# Minibinder mutations against anaphase-promoting complex subunit 10

The target is anaphase-promoting complex subunit 10 from Lipomycetaceae.

Target sequence: MDSEMLTSSEVEEQIPSGAVVEEGQEDDEVRSSGGEQTDGTTAHASEQPAIPLRDIGNQATWKLSTWKPGFGVHALLSESTDSYWQSDAPQPHHIDIHFAKRVEIAKIMMYLDYRRDESYTPSKIAVYAGSGYHDLHEVLSLGLEEPVGWIDISLAHAGKDGFLKAFLVRLSVLQNHQTGKDTHIRGIKILSPDRQANDIDDDGLPFNSIEFLAHSTIR

Starting binder sequence: MPRRRRRQTVTVFGVTFTLNAGAIRSIEVEVERTDDGLTRITVTLTADPDDIDSRSIDVDPEDLPR

Co-folded model of the target and the binder:
Amino acid sequence: MDSEMLTSSEVEEQIPSGAVVEEGQEDDEVRSSGGEQTDGTTAHASEQPAIPLRDIGNQATWKLSTWKPGFGVHALLSESTDSYWQSDAPQPHHIDIHFAKRVEIAKIMMYLDYRRDESYTPSKIAVYAGSGYHDLHEVLSLGLEEPVGWIDISLAHAGKDGFLKAFLVRLSVLQNHQTGKDTHIRGIKILSPDRQANDIDDDGLPFNSIEFLAHSTIR
Amino acid sequence: MPRRRRRQTVTVFGVTFTLNAGAIRSIEVEVERTDDGLTRITVTLTADPDDIDSRSIDVDPEDLPR
Repeated sequence: MDSEMLTSSEVEEQIPSGAVVEEGQEDDEVRSSGGEQTDGTTAHASEQPAIPLRDIGNQATWKLSTWKPGFGVHALLSESTDSYWQSDAPQPHHIDIHFAKRVEIAKIMMYLDYRRDESYTPSKIAVYAGSGYHDLHEVLSLGLEEPVGWIDISLAHAGKDGFLKAFLVRLSVLQNHQTGKDTHIRGIKILSPDRQANDIDDDGLPFNSIEFLAHSTIR
Repeated sequence: MPRRRRRQTVTVFGVTFTLNAGAIRSIEVEVERTDDGLTRITVTLTADPDDIDSRSIDVDPEDLPR
């Protein structure tokens, strides 16, 4: 077993100078049971100022269930969407993103491209979060038809203040288009509130304090 | 540009929403308390080209996963 997916500064700056890749293979199943609802009512209430977000994927240890050599985690962390992670096993496929401390997550961005990947394109994906494997819970799951481009997946509903709190996030690919077996994902970003987004150093009193967050929320 | 609507699904809190949208750009879930003590879950998709679809349901909070 090999850790050829080592973190390195070569994966890059936007991308992880500190990310760690671990090899591992595990098999997990996701169950979802829900009722049908229809009849949309549009309720858009987001007129609040947004706190800046930044990608924190480089702070995590990434573990893929499987991958073909050369098509591993570096593709997920790259700014280029021309490269991809390719799995190398039967479904489901998993991406585990471990943080050394509890983080706040506003959204996950995922790049999929049905036009290029066809049967390697995920069609069912589940998102789990928790403190560890023992308490992973489903945050949401998606059934996607012919996705192309970056998809912003808000996780605000999973946190009482609009941010999911977790040490571990799992992304599971449950199905592909056209009954494909192996999957391609071309990029993933984990967006967290950047409480020190001012161009001032982190003296501990930036405008993204608790006071700032109170002004950013809709009462 | 042609408007291809696709069937997209979102499952949250054990509830599956079926929405019609083109190529998805974003997925948002809102949760709020209703005046009569139910929980309103609203799923909104935005998609290309400039399309939005949204669905809501009111559920008993006791029926939600913890």

All structures and binding outcomes described here are computed, and none has been measured.

Mutant 1. V29S comes out far behind the starting design in the prediction. Val29, on the binder's third strand, rests against the target's helical His157, whereas with serine the model finds no reliable placement for the binder. A small hydroxyl side chain probably cannot replace valine's nonpolar contact with the histidine ring. The starting design remains the current lead.

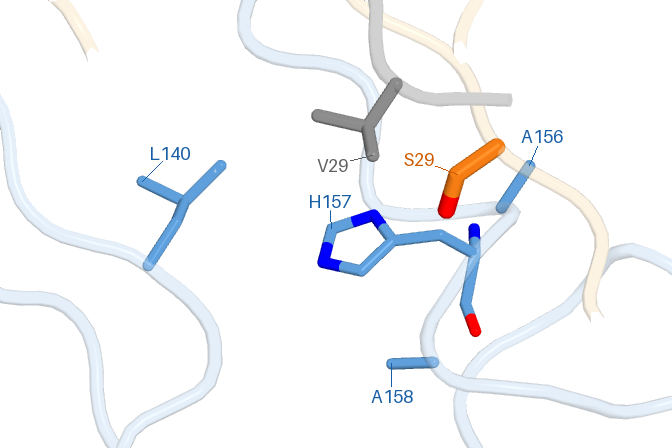
V29S overlaid on the earlier pose, with the old side chain gray, the new one orange, and target Leu140, Ala156, His157 and Ala158 blue. Dashes in these pictures mark polar contacts in a single prediction; the discussion ignores those that don't recur across predictions.

Mutant 2. With I27M, computed binding goes down sharply, and the mutation is dropped. Ile27, also on the third strand, packs against target Leu142 while its backbone hydrogen-bonds to those of target Asp152 and Ser154. The methionine mutant has no dependable pose. Both residues are hydrophobic, so the site seems to need the branched, strand-favoring shape of isoleucine as well.

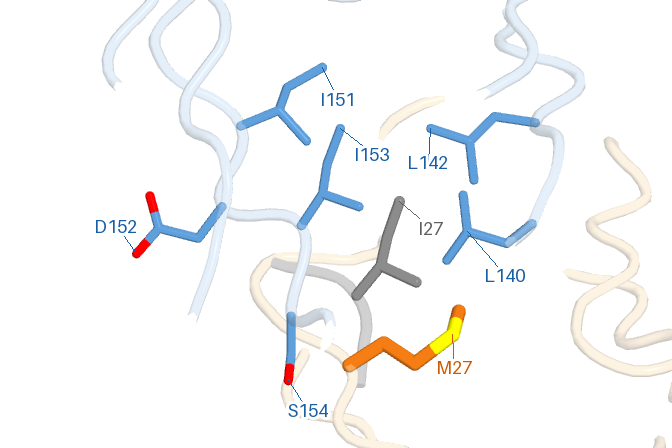
I27M overlaid on the earlier pose, near target Leu142, Ile151, Asp152, Ile153 and Ser154.

Mutant 3. Q8Y is expected to be a stronger binder and becomes the current lead. On the binder's first strand, Gln8 touches target Glu145 and hydrogen-bonds to its backbone; Tyr8 lies against target Leu144 instead. The binder shifts, and its Arg6 loses both packing and a salt bridge with target Glu146. Covering a leucine with an aromatic ring may outweigh that loss, though the new pose could also contribute.

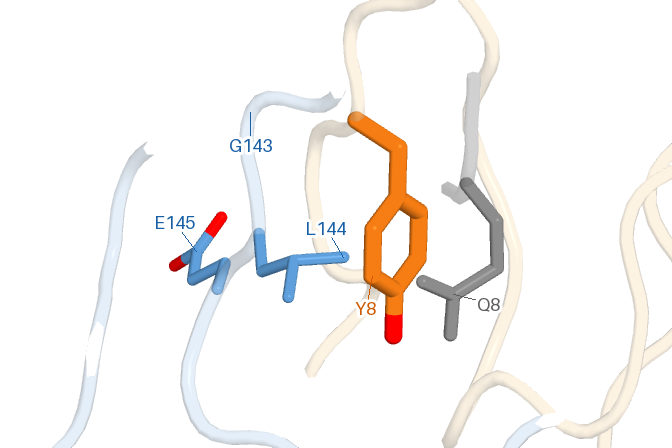
Q8Y beside target Gly143, Leu144 and Glu145.

Mutant 4. R4Y, Y8V and V29Q together are far inferior to the current lead by the score. They remove the salt bridges from binder loop residue Arg4 to target Glu145 and Glu146, shrink the side chain on target Leu144, and put a polar amide where valine meets target His157. No convincing complex emerges. V29Q is a reasonable suspect given the serine result, but its effect is not isolated.

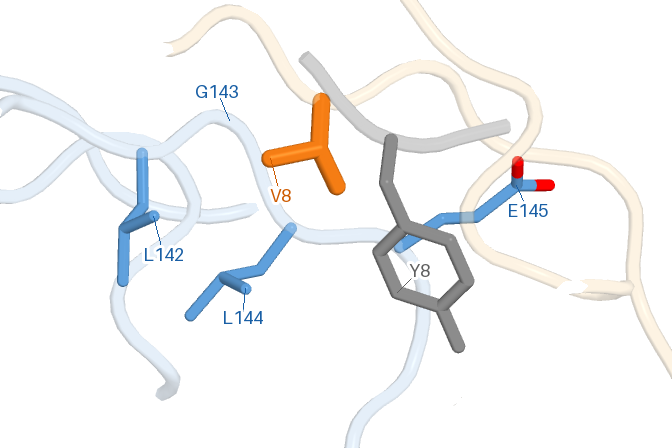
Y8V overlaid on the earlier pose, with target Leu142 through Glu145.

Mutant 5. Combining R4Y, R6V and R25L makes the design much less likely to bind, by the model. Tyr4 only grazes target Glu146, replacing arginine's salt bridges. On the first strand, Val6 still touches target Glu145 but lacks Arg6's hydrogen bonds to the backbone of Glu145 and Glu146. On the third, Leu25 keeps the backbone pairing with target Asp152 but loses a hydrogen bond to target Val148. The pose moves, bringing binder Val12 onto target His157. The lost polar contacts plausibly explain the decline, and none of the mutations is kept.

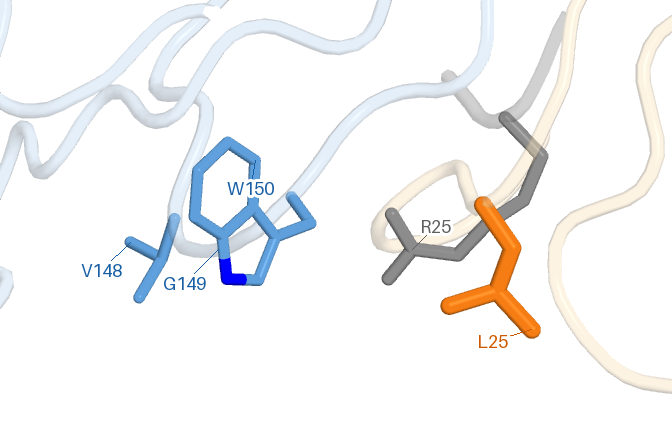
R25L with target Val148, Gly149 and Trp150.

Mutant 6. V31K leaves computed binding about where it was, so the current lead stands. Val31, further along the third strand, only brushes target His157, and lysine finds no lasting partner. This position appears to lie beyond the part of the strand that matters for the interface.

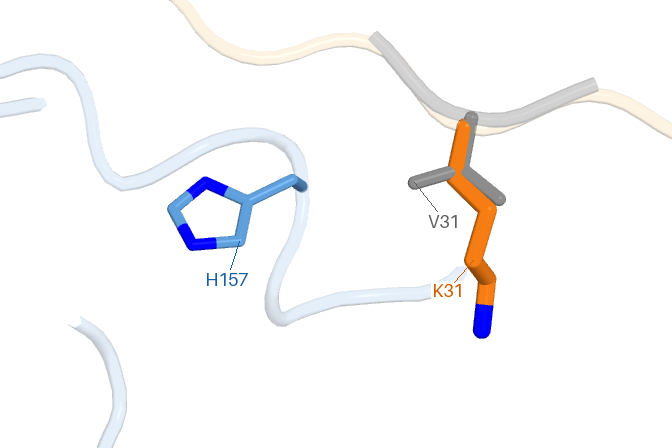
V31K near target His157.

Mutant 7. T18V comes out level in the prediction and is not carried forward. Position 18 is on the binder's second strand, where neither threonine nor valine holds a steady contact with the target. Although the pose changes, exchanging a hydroxyl for a methyl here seems to matter little.

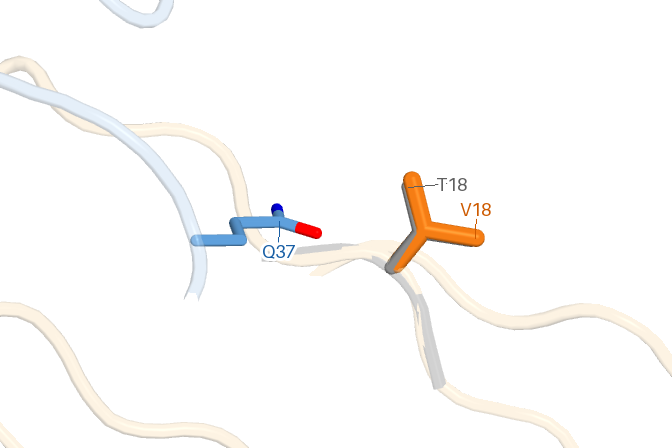
T18V with target Gln37, the old binder superimposed on the new pose.

Mutant 8. Y8N is about as likely to bind as the current lead, by the model. Asn8 gives up tyrosine's contact with target Leu144 for a hydrogen bond to the backbone of target Glu145. As the binder moves, its Arg6 and Ile27 gain contacts with target Glu146 and Ile151, respectively, while its Ile24 and Glu28 leave target Ile151 and Ser154. An aromatic ring thus appears optional, and the contacts do not clearly explain why asparagine matches tyrosine when glutamine does not. Tyr8 stays.

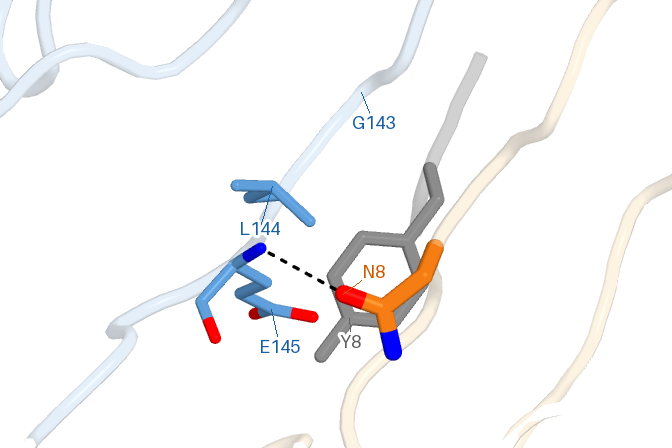
Y8N beside target Gly143, Leu144 and Glu145.

Mutant 9. A21V, E28V and V29P come out ahead in the prediction, and all three enter the current lead. Position 21, on the second strand, has no stable target contact before or after. Val28 touches target Ser154 as glutamate did, while Pro29 keeps valine's contact with target His157 and adds Ser154. In the adjusted pose, binder Val12 reaches His157, and binder Ile27 gains target Ile151 and Ile153. Broader nonpolar packing is a likely explanation, but no single mutation can take the credit.

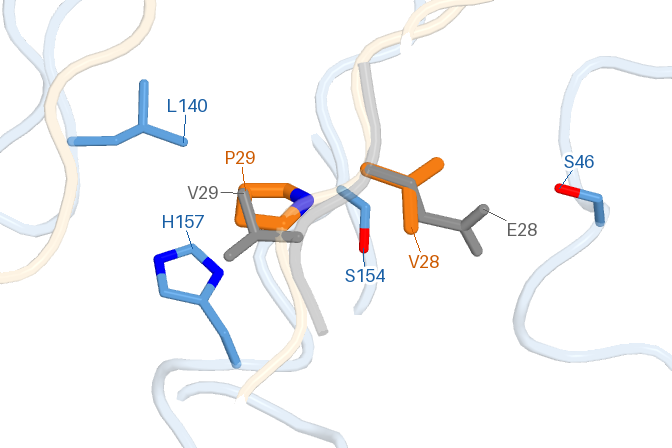
V29P and E28V with target Ser46, Leu140, Ser154 and His157.

Mutant 10. R25Q is neither superior nor inferior by the score, and Arg25 is retained. Both residues pair with target Asp152 through backbone hydrogen bonding. That interaction uses no side-chain atoms, which probably explains why the positive charge is dispensable here.

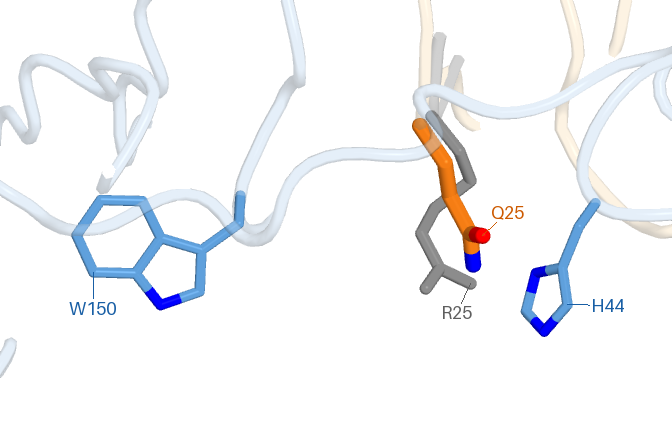
R25Q with target His44 and Trp150.

Mutant 11. Y8I, T11E and I27S send computed binding steeply down. In the current lead, Tyr8 covers target Leu144, first-strand Thr11 pairs with the backbone of target Ser141, and Ile27 sits among target Leu142, Ile151 and Ile153. The mutant cannot be placed with confidence. Serine would leave that hydrophobic patch largely uncovered, consistent with the earlier sensitivity of position 27, although the other two mutations may add to the damage.

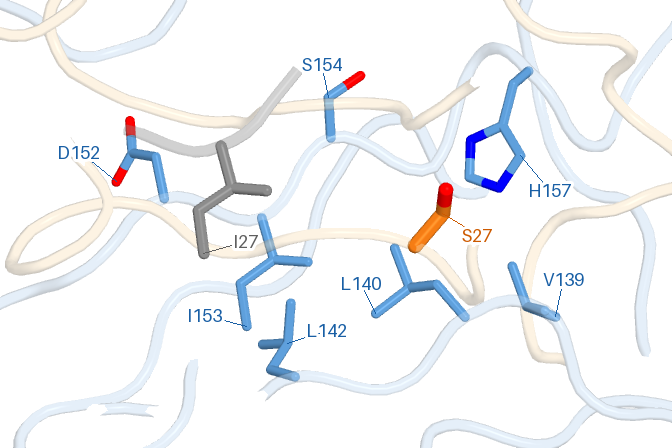
I27S overlaid on the earlier pose, near target Leu142, Asp152, Ile153 and Ser154.

Mutant 12. T11Q is expected to bind about as well as the current lead and is not adopted. The binder moves, yet Gln11 preserves threonine's backbone pairing with target Ser141. As at binder position 25, the main chain appears to supply the useful interaction.

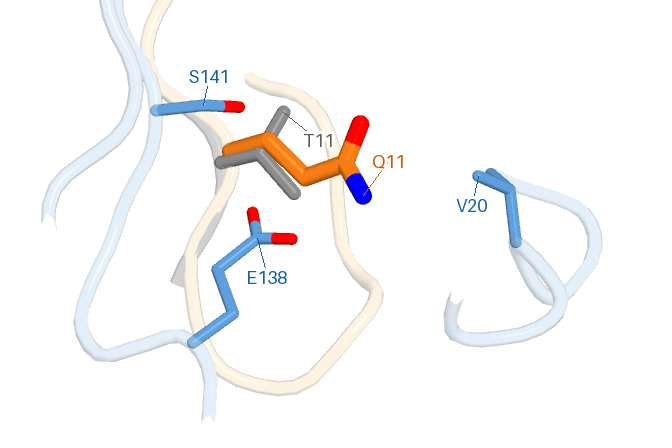
T11Q with target Val20, Glu138 and Ser141, the old binder superimposed on the new pose.

Mutant 13. The mutant carrying R4L, V10Q and F13L is expected to be a much weaker binder. In the current lead, Arg4 forms a salt bridge with target Glu146, first-strand Val10 lies against target Leu142, and loop residue Phe13 meets target His157. With all three replaced, the model settles on no trustworthy pose. A polar glutamine facing Leu142 could be costly, since burying an amide sacrifices its hydrogen bonds to water, but V10Q is not tested alone.

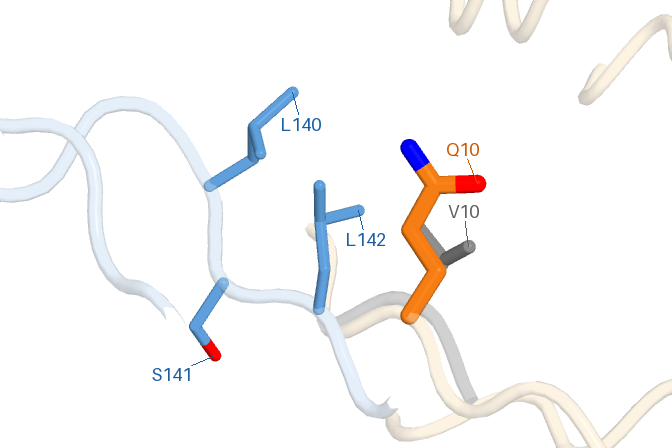
V10Q overlaid on the earlier pose, with target Leu140, Ser141 and Leu142.

Mutant 14. I24A, S26Y and P29L fall far behind in the prediction. In a binder loop, Ala24 barely reaches target Trp150 and Ile151, where isoleucine packed against Ile151. On the third strand, Tyr26 presses on target Asp152, which serine only skimmed. Leu29 trades proline's packing against target Ser154 and His157 for a backbone hydrogen bond to Ser154. The binder shifts, and its Val12 and Phe13 also lose His157. Uncovering that histidine may account for the decline, though the mutations' separate effects are unknown.

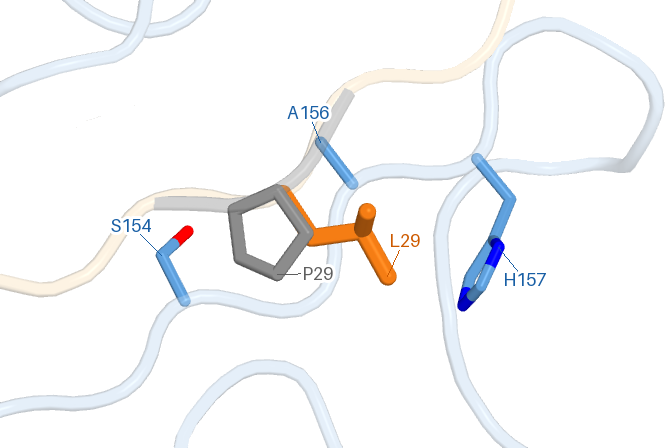
P29L with target Ser154, Ala156 and His157, the old binder superimposed on the new pose.

Mutant 15. With F13L, R25H and S26L, computed binding is essentially unchanged, and the current lead stays. Leu13 lacks phenylalanine's contact with target His157, and binder Val12 loses it too. His25 maintains the backbone pairing with target Asp152, while Leu26 makes fuller contact with that residue than serine does. These His157 contacts may be expendable while Pro29 remains, or Leu26 may compensate. Either way, F13L looks less likely to explain mutant 13.

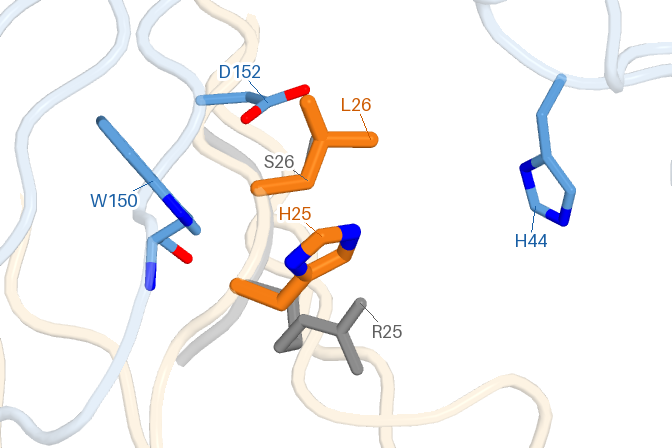
R25H and S26L with target His44, Trp150 and Asp152.

Mutant 16. R4M, I24A and R25I roughly tie with the current lead by the score and are not kept. Met4 loses the salt bridge to target Glu146, Ala24 gives up most of the contact with target Ile151, and Ile25 retains backbone pairing with target Asp152. Binder Ile27 also slips off target Ile153 as the pose changes. The contacts do not explain why these losses cost so little. The tolerance does direct suspicion toward R6V in mutant 5, and toward S26Y or P29L in mutant 14.

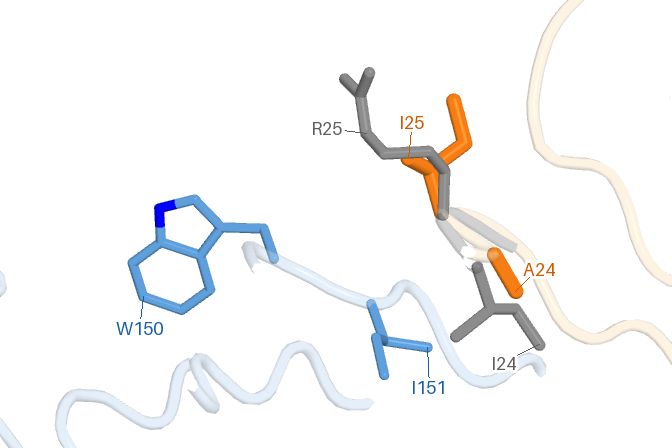
R25I and I24A with target Trp150 and Ile151, the old binder superimposed on the new pose.

Mutant 17. R6N, I24F and I27H leave the design far less likely to bind, by the model. In the current lead, Arg6 lies along target Glu145 and Glu146, Ile24 touches target Ile151, and Ile27 covers target Leu142, Ile151 and Ile153. The mutant yields no credible bound arrangement. A polar, flat histidine probably fits the hydrophobic patch poorly, although shortening residue 6 or enlarging residue 24 could also contribute.

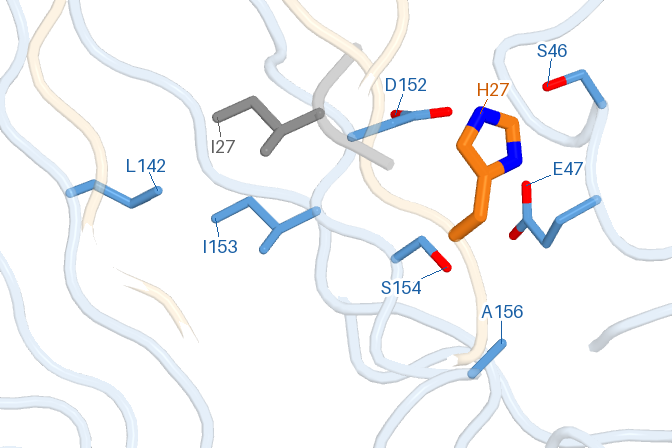
I27H overlaid on the earlier pose, near target Leu142, Asp152, Ile153 and Ser154.

The best design overall is mutant 9, which carries Q8Y, A21V, E28V and V29P. It comes out far ahead of the starting design in the prediction, and its interface is modelled with confidence.

Final binder sequence: MPRRRRRYTVTVFGVTFTLNVGAIRSIVPEVERTDDGLTRITVTLTADPDDIDSRSIDVDPEDLPR

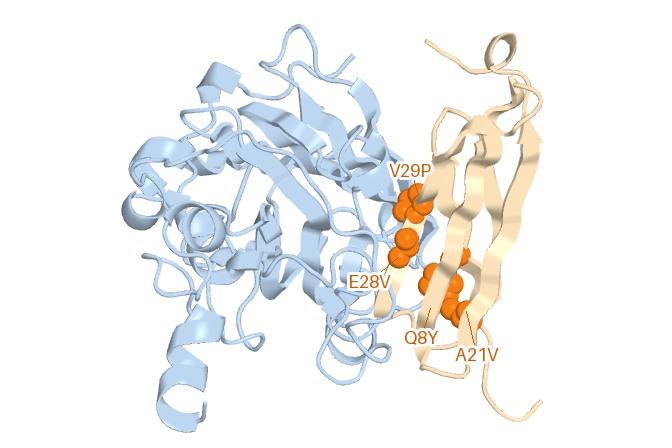
The whole final complex, with the target pale blue, the binder pale orange, and side chains that differ from the start as orange spheres.

The predictions favor a binder that pairs its backbone with two target strands: binder Thr9 and Thr11 with target Gly143 and Ser141, and binder Arg25 and Ile27 with target Asp152 and Ser154. Among side chains, the clearest preferences are isoleucine at binder position 27, against target Leu142, Ile151 and Ile153, and a compact nonpolar residue at 29, against target His157. Valine serves at 29, and proline, introduced with Val21 and Val28, is part of the best combination. Binder position 8 does about equally well with tyrosine on target Leu144 or asparagine bonded to the backbone of target Glu145.

Binder Val10 against target Leu142 and binder Arg6 along target Glu145 and Glu146 also look worth keeping, though that evidence comes only from combined mutations. Binder positions 4, 11, 13, 18, 24, 25, 26 and 31 each accept at least one substitution, alone or in combination, with little predicted change. The predictions argue against polar residues at 27 and 29, against even methionine at 27, and more tentatively against a polar residue at 10 or a larger side chain at 29.